# Antibody substitutions against a KTSC domain protein

The target, a bacterial KTSC domain-containing protein: MRRRPLESSSLRAAGYDGARRVLDVEFHTGRIYRYFAVPREVYTGLLAAASKGRYYNAHIRDNYDYDRLA

The starting antibody Fv: VH: EVQLVESGGGVVQPGRSLRLSCAASGFTFSSYMMHWVRQAPGKGLEWVAVIGRKSSFKYYADSVKGRFTISRDNSKSTLYLQMNNLRAEDTAVYYCARFLPRGRPRSEDDDNLRDYWGQGTLVTVSS VL: QSVLTQPPSVSAAPGQKVTISCSGSSSIMANVYVSWYQQLPGTAPKLLIYDDNKRASGIPDRFSGSKSGTSATLGITGLQTGDEADYYCGTPDVNKPGYVFGGGTKLTVL

Folding the sequences together gives this model.
Amino acid sequence: MRRRPLESSSLRAAGYDGARRVLDVEFHTGRIYRYFAVPREVYTGLLAAASKGRYYNAHIRDNYDYDRLA
Amino acid sequence: EVQLVESGGGVVQPGRSLRLSCAASGFTFSSYMMHWVRQAPGKGLEWVAVIGRKSSFKYYADSVKGRFTISRDNSKSTLYLQMNNLRAEDTAVYYCARFLPRGRPRSEDDDNLRDYWGQGTLVTVSS
Amino acid sequence: QSVLTQPPSVSAAPGQKVTISCSGSSSIMANVYVSWYQQLPGTAPKLLIYDDNKRASGIPDRFSGSKSGTSATLGITGLQTGDEADYYCGTPDVNKPGYVFGGGTKLTVL
């Protein structure tokens, strides 16, 4: 999965695998989280959001099963 | 005390099916992702599959995708592996496992920084 | 698709130190935590080290982990005959959902 840079004070990059519905989110701290069963619309909403950090906190952080990759 | 106990292994011919069970106790089963890992005799560990807490997602190793189905019944605290179209290379001890939870823990079980594995159940596919 | 390479075997005398390496690509080692597992003869594996260098609950401090560049290392000091086991490194798969184990290293205590 290739991660795309984000303009955000907290998020460095995000990547999405549409076939597997997996979202990887990289933070500027170096932490990387993998979220499972994420609809594509949630990913495209993150890319379009004015505040990506607020979008992540509202729509992603607590709404999907996840694992910490790093 | 956390326990995981696998059952359902045995000797079968190629092309046949088996269903493995893993009975869980001593923890809130529905709060954890669960894994199957296998080990062919004299060989290393091979990850097989994972299932989300409420069956929200399932992922498989390429070697079993399309033939194996992971499932769970949270009301019975039981994990399953349905194995169809078995091949000789599927011969292994099959373990169910609860890997170390990752991320921001919110449960009482998060203070226990370890994984849990069952004893394993042997599947032999002989032609 | 990730590959983790371990030496097939290592050996040392009681009381000595050994290290076991786990080599992967730089993309693996930069992007995923490394865990280490012990499998005593006839038993299931158990976690020794998580997050590259942290000991799991109940693991004595003579077991240690580190990661640098393209490699991770399990260190065992004060070797005991009871440490004779197979040791595996493991990581999440970088490219797709799943988990990857190294090939395993047999430790013999002579």
């Amino acid at each position: 999965m290739r991660r795309r840079p984000l303009e955000s004070s907290s998020l460095r990059a995000a990547g999405y695998d549409g076939a597997r519905r997996v979202l990887d989110v990289e933070f500027h701290t170096g932490r990387i989280y993998r979220y499972f069963a994420v609809p594509r619309e949630v990913y495209t909403g993150l890319l379009a959001a004015a505040s990506k950090g607020r979008y992540y906190n509202a729509h992603i952080r607590d709404n999907y099963d996840y694992d910490r990759l790093a | 005390e956390v326990q995981l106990v696998e059952s359902g292994g045995g000797v079968v011919q190629p092309g046949r099916s088996l269903r493995l069970s893993c009975a869980a106790s001593g923890f809130t089963f529905s709060s954890y992702m669960m894994h199957w890992v296998r080990q062919a005799p004299g060989k290393g560990l091979e990850w097989v599959a994972v299932i989300g807490r409420k069956s929200s997602f399932k992922y498989y190793a390429d070697s079993v995708k399309g033939r194996f189905t992971i499932s769970r019944d949270n009301s019975k605290s039981t994990l399953y592996l349905q194995m169809n179209n078995l091949r000789a290379e599927d011969t292994a001890v099959y373990y169910c496992a609860r890997f170390l939870p990752r991320g921001r823990p919110r449960s009482e079980d998060d203070d226990n920084l370890r994984d849990y594995w069952g004893q394993g159940t042997l599947v032999t596919v002989s032609s | 698709q990730s590959v983790l390479t371990q030496p097939p075997s290592v050996s040392a005398a009681p009381g000595q130190k050994v290290t076991i390496s786990c080599s992967g690509s730089s993309s693996i080692m930069a992007n995923v935590y490394v865990s280490w597992y012990q499998q005593l003869p006839g038993t299931a594996p158990k976690l020794l080290i998580y997050d590259d260098n942290k000991r799991a609950s109940g693991i004595p401090d003579r077991f240690s982990g580190s990661k640098s560049g393209t490699s991770a290392t399990l260190g065992i000091t004060g070797l005991q005959t009871g440490d004779e086991a197979d040791y595996y490194c493991g990581t999440p798969d970088v490219n797709k959902p799943g988990y990857v184990f190294g090939g395993g290293t047999k430790l013999t205590v002579l």

The site lay mainly on the target's strands and adjoining loops, where arginines (R3, R20, R31, R34, R61, R68) mixed with acidic D62 and D65 and hydrophobic V22, F36 and L69. Initially, the antibody's heavy chain (HC) covered target F36 and D65, while its light chain (LC) met target R34 and L69.

Numbering is sequential along each chain, and residues without an HC or LC label belong to the target. All structures and effects on binding are presumably reasonable estimates from a prediction model, and none was measured. Each step was compared with the baseline, the best design up to then.

Step 1. LC Y33S with LC V94S was predicted to stabilize the complex greatly. In CDR-L1, serine gave up the tyrosine's packing on R68 and L69 but kept the backbone hydrogen bond to L69. In CDR-L3, LC S94 kept its backbone bond to R34, and elsewhere HC R106 gained a salt bridge to D62. Small polar side chains may have eased these backbone pairings, though neither substitution could be credited alone. Both entered the baseline.

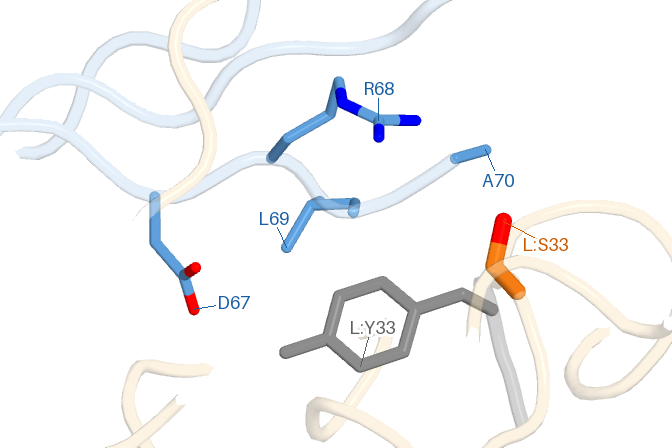
LC Y33S by target D67, R68, L69 and A70, with the old side chain gray, the new one orange and the target blue. These views use one predicted model apiece and draw its polar contacts as dashes; only those that persist from model to model count as bonds in the text.

Step 2. Combining HC Y59D, HC E108D and LC S94Y gave a large predicted destabilization. HC Y59, in CDR-H2, had packed on F36 and hydrogen-bonded to the R20 backbone; aspartate did neither. HC D108 lost the glutamate's bond to Y66. LC Y94 added packing and a hydrogen bond with R3, apparently too little to compensate. The baseline stayed.

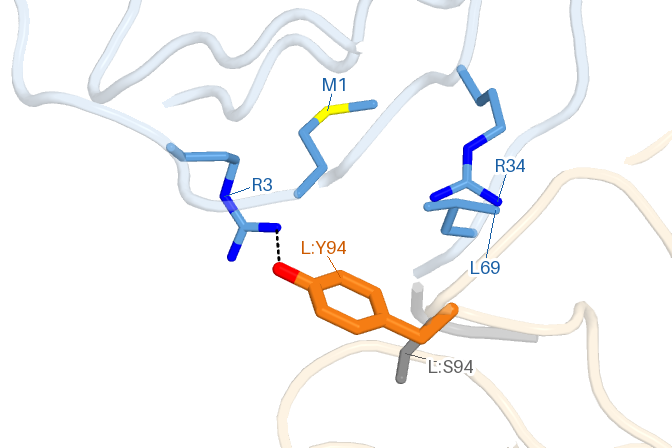
LC S94Y near target M1, R3, R34 and L69.

Step 3. HC F57H, HC R104M and LC N31G together were predicted to destabilize the complex severely. Previously, HC F57 had rested on F36 and D65, the HC R104 backbone had bonded to Y33, and LC N31 had bonded to R3. The variant could not be placed reliably, so its contacts offered no explanation, and it was dropped.

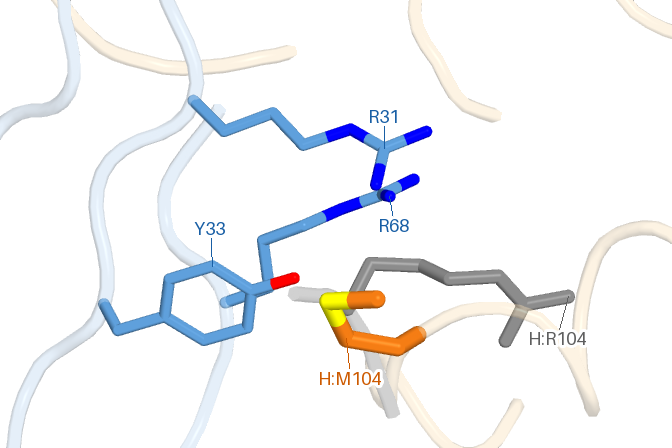
HC R104M with target R31, Y33 and R68.

Step 4. HC G52A was predicted to destabilize the complex. The added methyl pressed on D65, which glycine had only grazed. HC F57 shifted from D65 to V22, and HC Y59 lost F36 and the R20 backbone, although it formed another bond to R20. CDR-H2 seemed to have no spare room here, and glycine was retained.

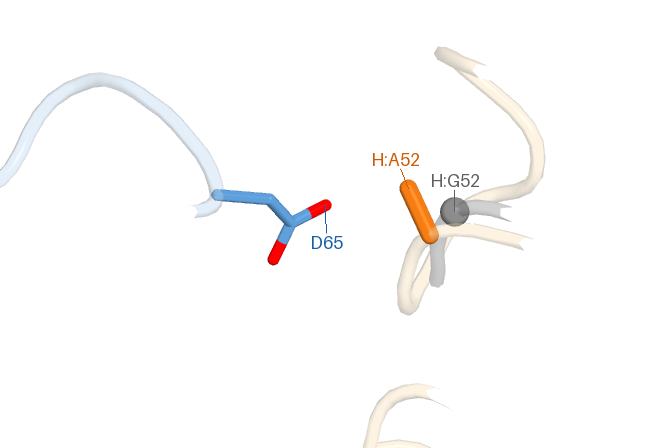
HC G52A beside target D65.

Step 5. HC E108D alone left predicted stability about unchanged. The shorter acid in CDR-H3 lost the bond to Y66 and only brushed R31 and R68, while HC R106 let go of R61 and D62. Those contacts therefore seemed dispensable, pointing to the other substitutions as the likelier trouble in step 2. The baseline kept glutamate.

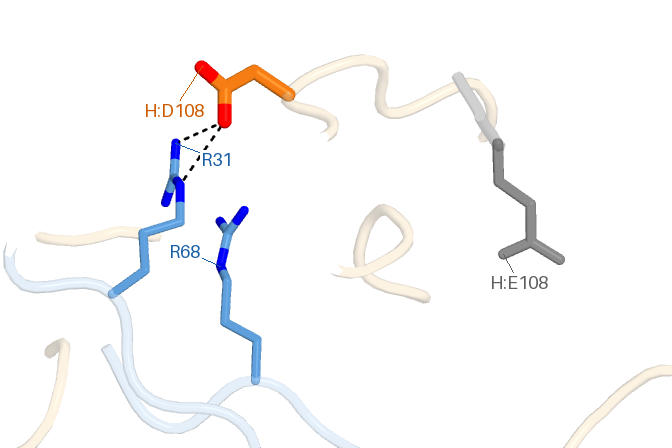
HC E108D near target R31 and R68, with the old binder overlaid on the new pose.

Step 6. Strong destabilization was predicted for HC Y59W, LC V32Y and LC S33Y together. Tryptophan lay against R20 but lost the tyrosine's backbone partner and its contact with F36. Both new LC tyrosines packed on L69, and LC Y33 also on R68, yet LC N31 lost its bond to R3. Extra aromatic bulk may have disturbed the fit, and none was kept.

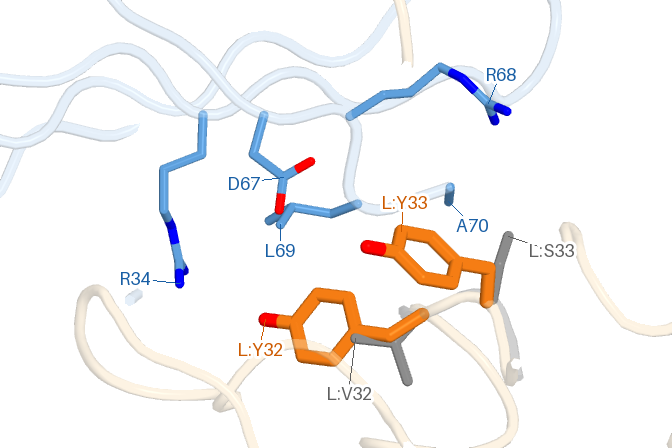
LC S33Y and LC V32Y near target R34, R68, L69 and A70.

Step 7. With LC K96G, the complex was predicted to be less stable. The backbone bond to R34 survived, but packing on R20 vanished, neighboring LC P97 left V22, and HC R106 left R61 and D62. Lysine's long aliphatic stem probably supported this part of CDR-L3 despite facing a like charge, and it stayed.

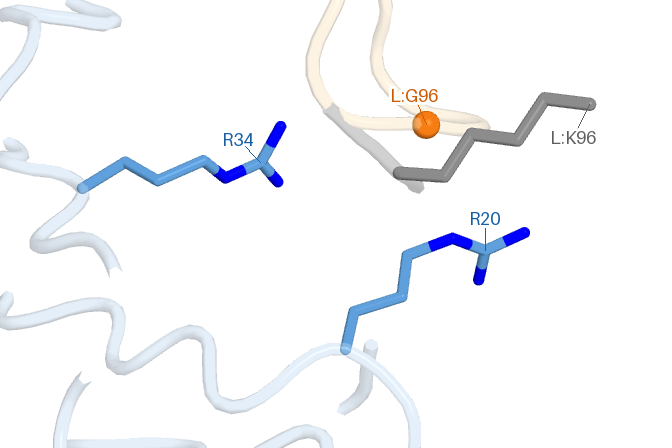
LC K96G with target R20 and R34.

Step 8. HC R104Y was predicted to destabilize the complex. Tyrosine packed on R61, which HC R106 no longer did, and the backbone bond at this position moved from Y33 to Y66. The ring may have repositioned CDR-H3 unfavorably, though the contacts did not settle the cause. Arginine remained.

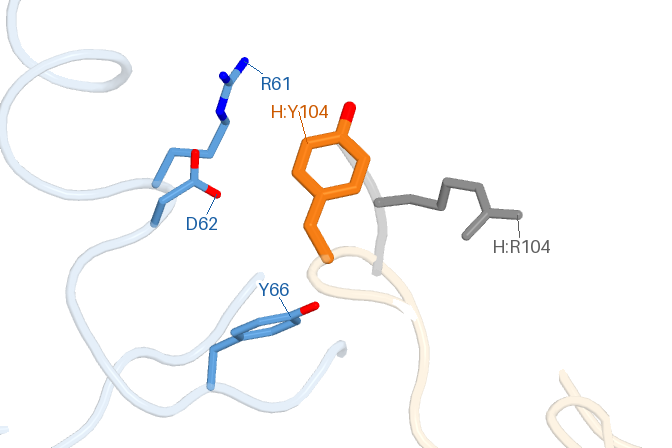
HC R104Y by target R61, D62 and Y66, with the old binder superposed on the new pose.

Step 9. The pair HC Y59N and LC N31Y was predicted to destabilize the complex markedly. HC N59 made no lasting contact, and LC Y31 only skimmed the surface where asparagine had bonded to R3. HC F57 also lost D65, and LC K96 lost R20. The pair was discarded, and every replacement of HC Y59 had now forfeited F36, although always alongside other substitutions.

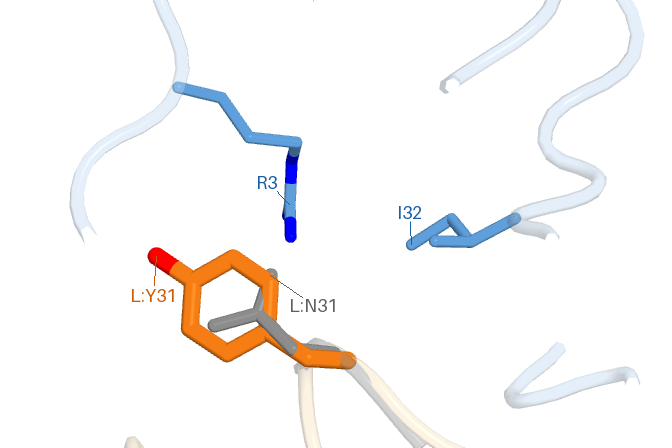
LC N31Y near target R3 and I32.

Step 10. HC G52F with HC R53S brought a large predicted loss of stability. Phenylalanine packed on F36 and D65, while HC M33 lost F36 and HC F57 lost D65. Serine offered D65 a hydrogen bond in place of arginine's salt bridge. New bonds from HC K54 and HC S55 to D65 did not rescue the variant, which was set aside. Crowding, as inferred in step 4, and the lost charge could both have contributed.

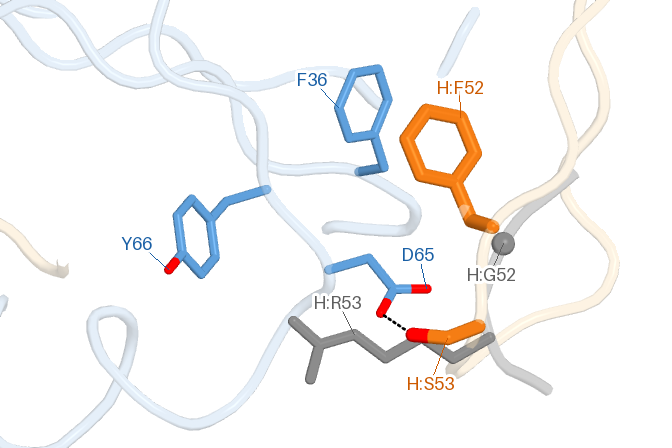
HC R53S and HC G52F with target F36, D65 and Y66.

Step 11. HC R53T and HC G103D were jointly predicted to destabilize the complex. Threonine still packed on and hydrogen-bonded to D65 but could not form a salt bridge. HC D103 came near R31 and R68 without pairing with either. HC Y59 lost F36 and the R20 backbone, suggesting another disturbance of CDR-H2. The baseline was unchanged.

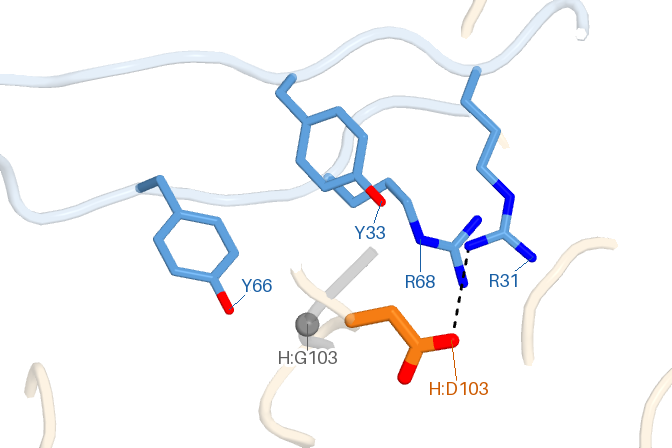
HC G103D among target R31, Y33, Y66 and R68.

Step 12. HC R106P was predicted to stabilize the complex. Arginine had packed on R61 and paired with D62, whereas proline scarcely reached R61. Elsewhere, HC D109 gained a salt bridge to R68. Proline may have shaped CDR-H3 favorably while removing a positive charge near an arginine-rich surface. It was carried forward.

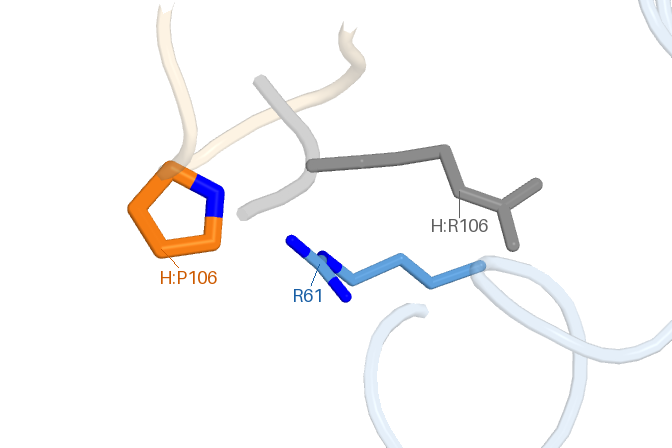
HC R106P by target R61, with the old binder overlaid on the new pose.

Step 13. For HC L100P, the prediction was a more stable complex. Neither residue touched the target consistently, and the links from HC S56 to D65 and HC D109 to R68 disappeared. Contacts thus did not explain the gain; stiffening near the base of CDR-H3 was one possibility. This proline joined the baseline.

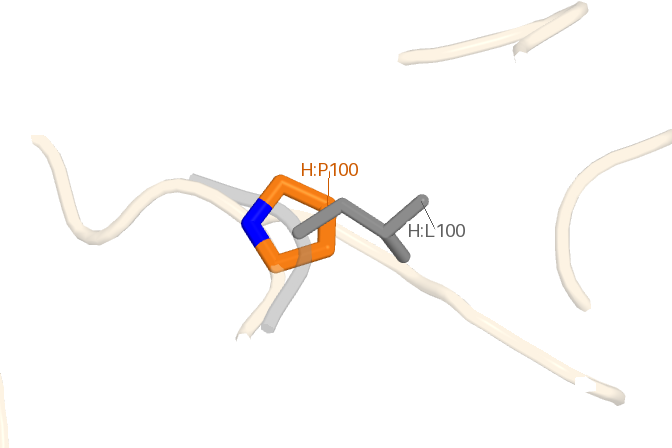
HC L100P, with no target residue close enough to draw.

Step 14. HC R102H, HC G103P and LC P92H together were predicted to stabilize the complex. HC H102 kept the backbone bond to Y66 and packing on R68, but replaced a like-charge approach to R68 with a hydrogen bond. HC P103 preserved the backbone bond to Y33, and LC H92 extended its packing from L69 to D67. HC R104 also lost its like-charge approach to R61. Reduced repulsion and a firmer loop were plausible causes, though the contributions were not separated. All three were adopted.

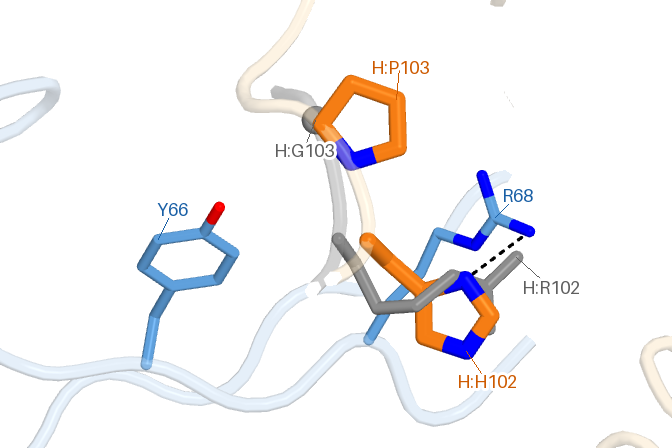
HC R102H and HC G103P against target Y66 and R68.

Step 15. LC S33Y by itself was predicted to destabilize the complex. Tyrosine kept the backbone pairing with L69, packed on L69 and A70, and bonded to R31, but LC D51 lost its salt bridge to R31. The ring perhaps competed with that charge pair. Serine stayed, and the result suggested that it had contributed to the gain in step 1.

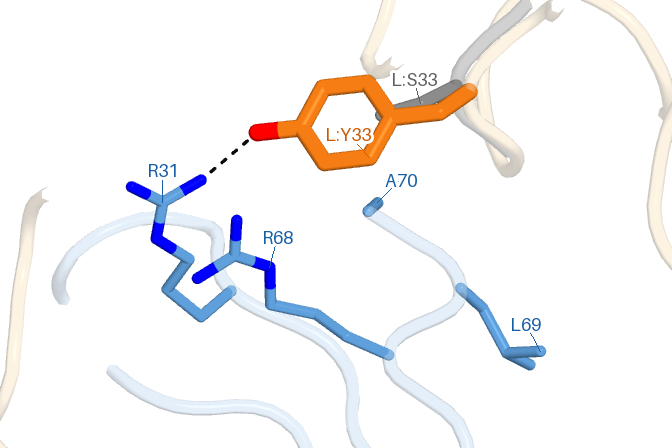
LC S33Y with target R31, R68, L69 and A70.

Step 16. HC S56T made no appreciable difference to predicted stability. Both side chains sat at the fringe of A37 and D65, where an extra methyl apparently had little to gain or disturb. Serine was retained.

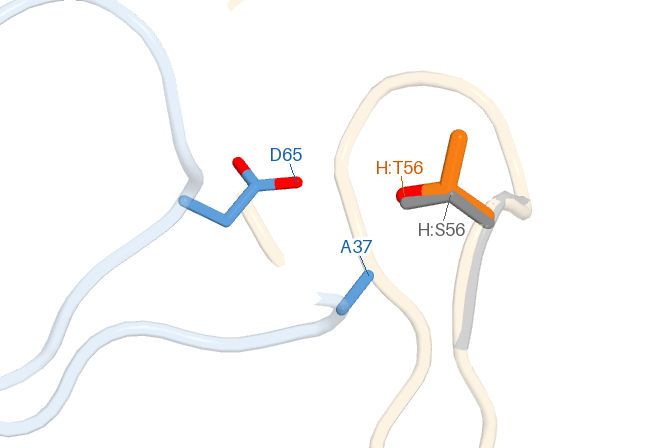
HC S56T near target A37 and D65.

Step 17. HC E108L with LC K96P was predicted to destabilize the complex greatly. Leucine abolished the salt bridge that HC E108 now made with R31. LC P96 lost the packing on R20 and the backbone bond to R34, perhaps because proline has no amide hydrogen. Its neighbors LC N95 and LC P97 lost M1 and F36, respectively. Either substitution could have been costly, and neither was kept.

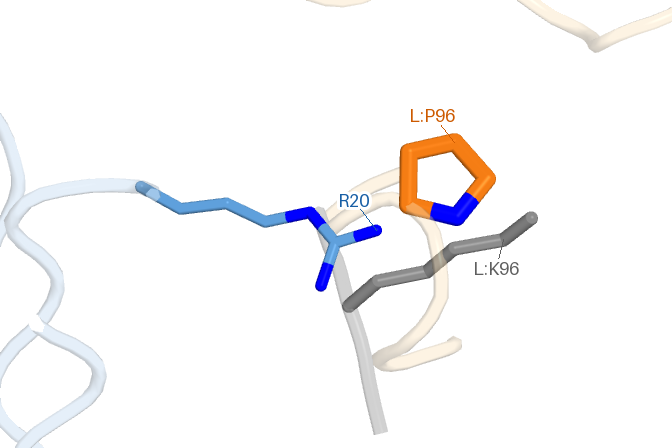
LC K96P by target R20, with the old binder superposed on the new pose.

Step 18. A large destabilization was predicted for HC G52H, LC N31E and LC D51E combined. In the baseline, HC G52 lay just beside D65, LC N31 engaged R3 and I32, and LC D51 bridged R31 and R68. No trustworthy pose emerged, leaving the cause open, although added bulk at HC 52 had fared poorly before. The baseline stood.

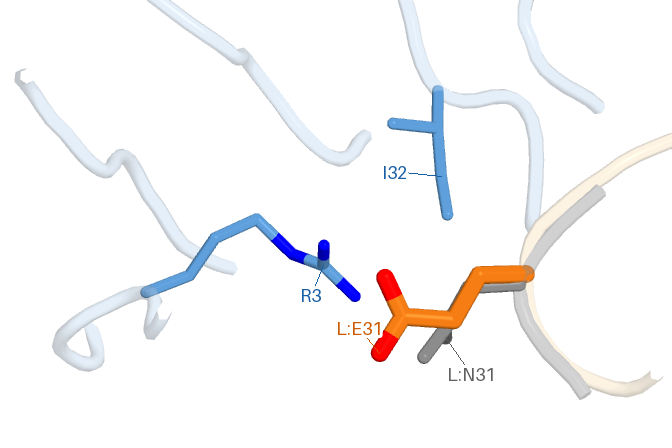
LC N31E near target R3 and I32, with the variant laid onto the earlier design's pose.

The best design came from step 14 and carried HC L100P, R102H, G103P and R106P with LC Y33S, P92H and V94S. Its interface was modelled with confidence, and the complex was predicted to be far more stable than the starting one.

Its sequence: VH: EVQLVESGGGVVQPGRSLRLSCAASGFTFSSYMMHWVRQAPGKGLEWVAVIGRKSSFKYYADSVKGRFTISRDNSKSTLYLQMNNLRAEDTAVYYCARFPPHPRPPSEDDDNLRDYWGQGTLVTVSS VL: QSVLTQPPSVSAAPGQKVTISCSGSSSIMANVSVSWYQQLPGTAPKLLIYDDNKRASGIPDRFSGSKSGTSATLGITGLQTGDEADYYCGTHDSNKPGYVFGGGTKLTVL

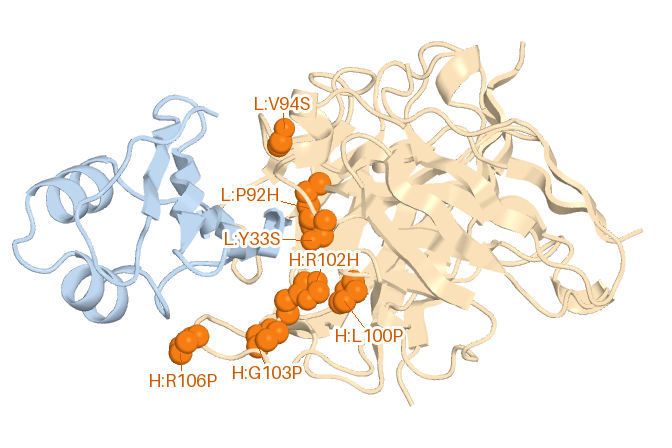
The whole final complex, with the target pale blue, the binder pale orange and side chains that differ from the start as orange spheres.

Overall, the predictions favored aromatic HC F57 and HC Y59 over target F36, arginine at HC 53 against D65, and glycine at HC 52. They favored backbone pairing with L69 and R34, with small serines at LC 33 and LC 94 and the long stem of LC K96 on R20. Acidic LC D51, HC E108 and HC D110 met R31 and R68 in the best design, while LC N31 bonded to R3. In CDR-H3, the preference was for prolines at HC 100 and HC 106, arginine at HC 104 beside D62 and, as part of a combined change, histidine and proline at HC 102 and HC 103. The predictions argued against bulk at HC 52 or LC 33, against stripping the side chain from LC 96, and against adding contacts at the expense of the existing fit around F36 and D65.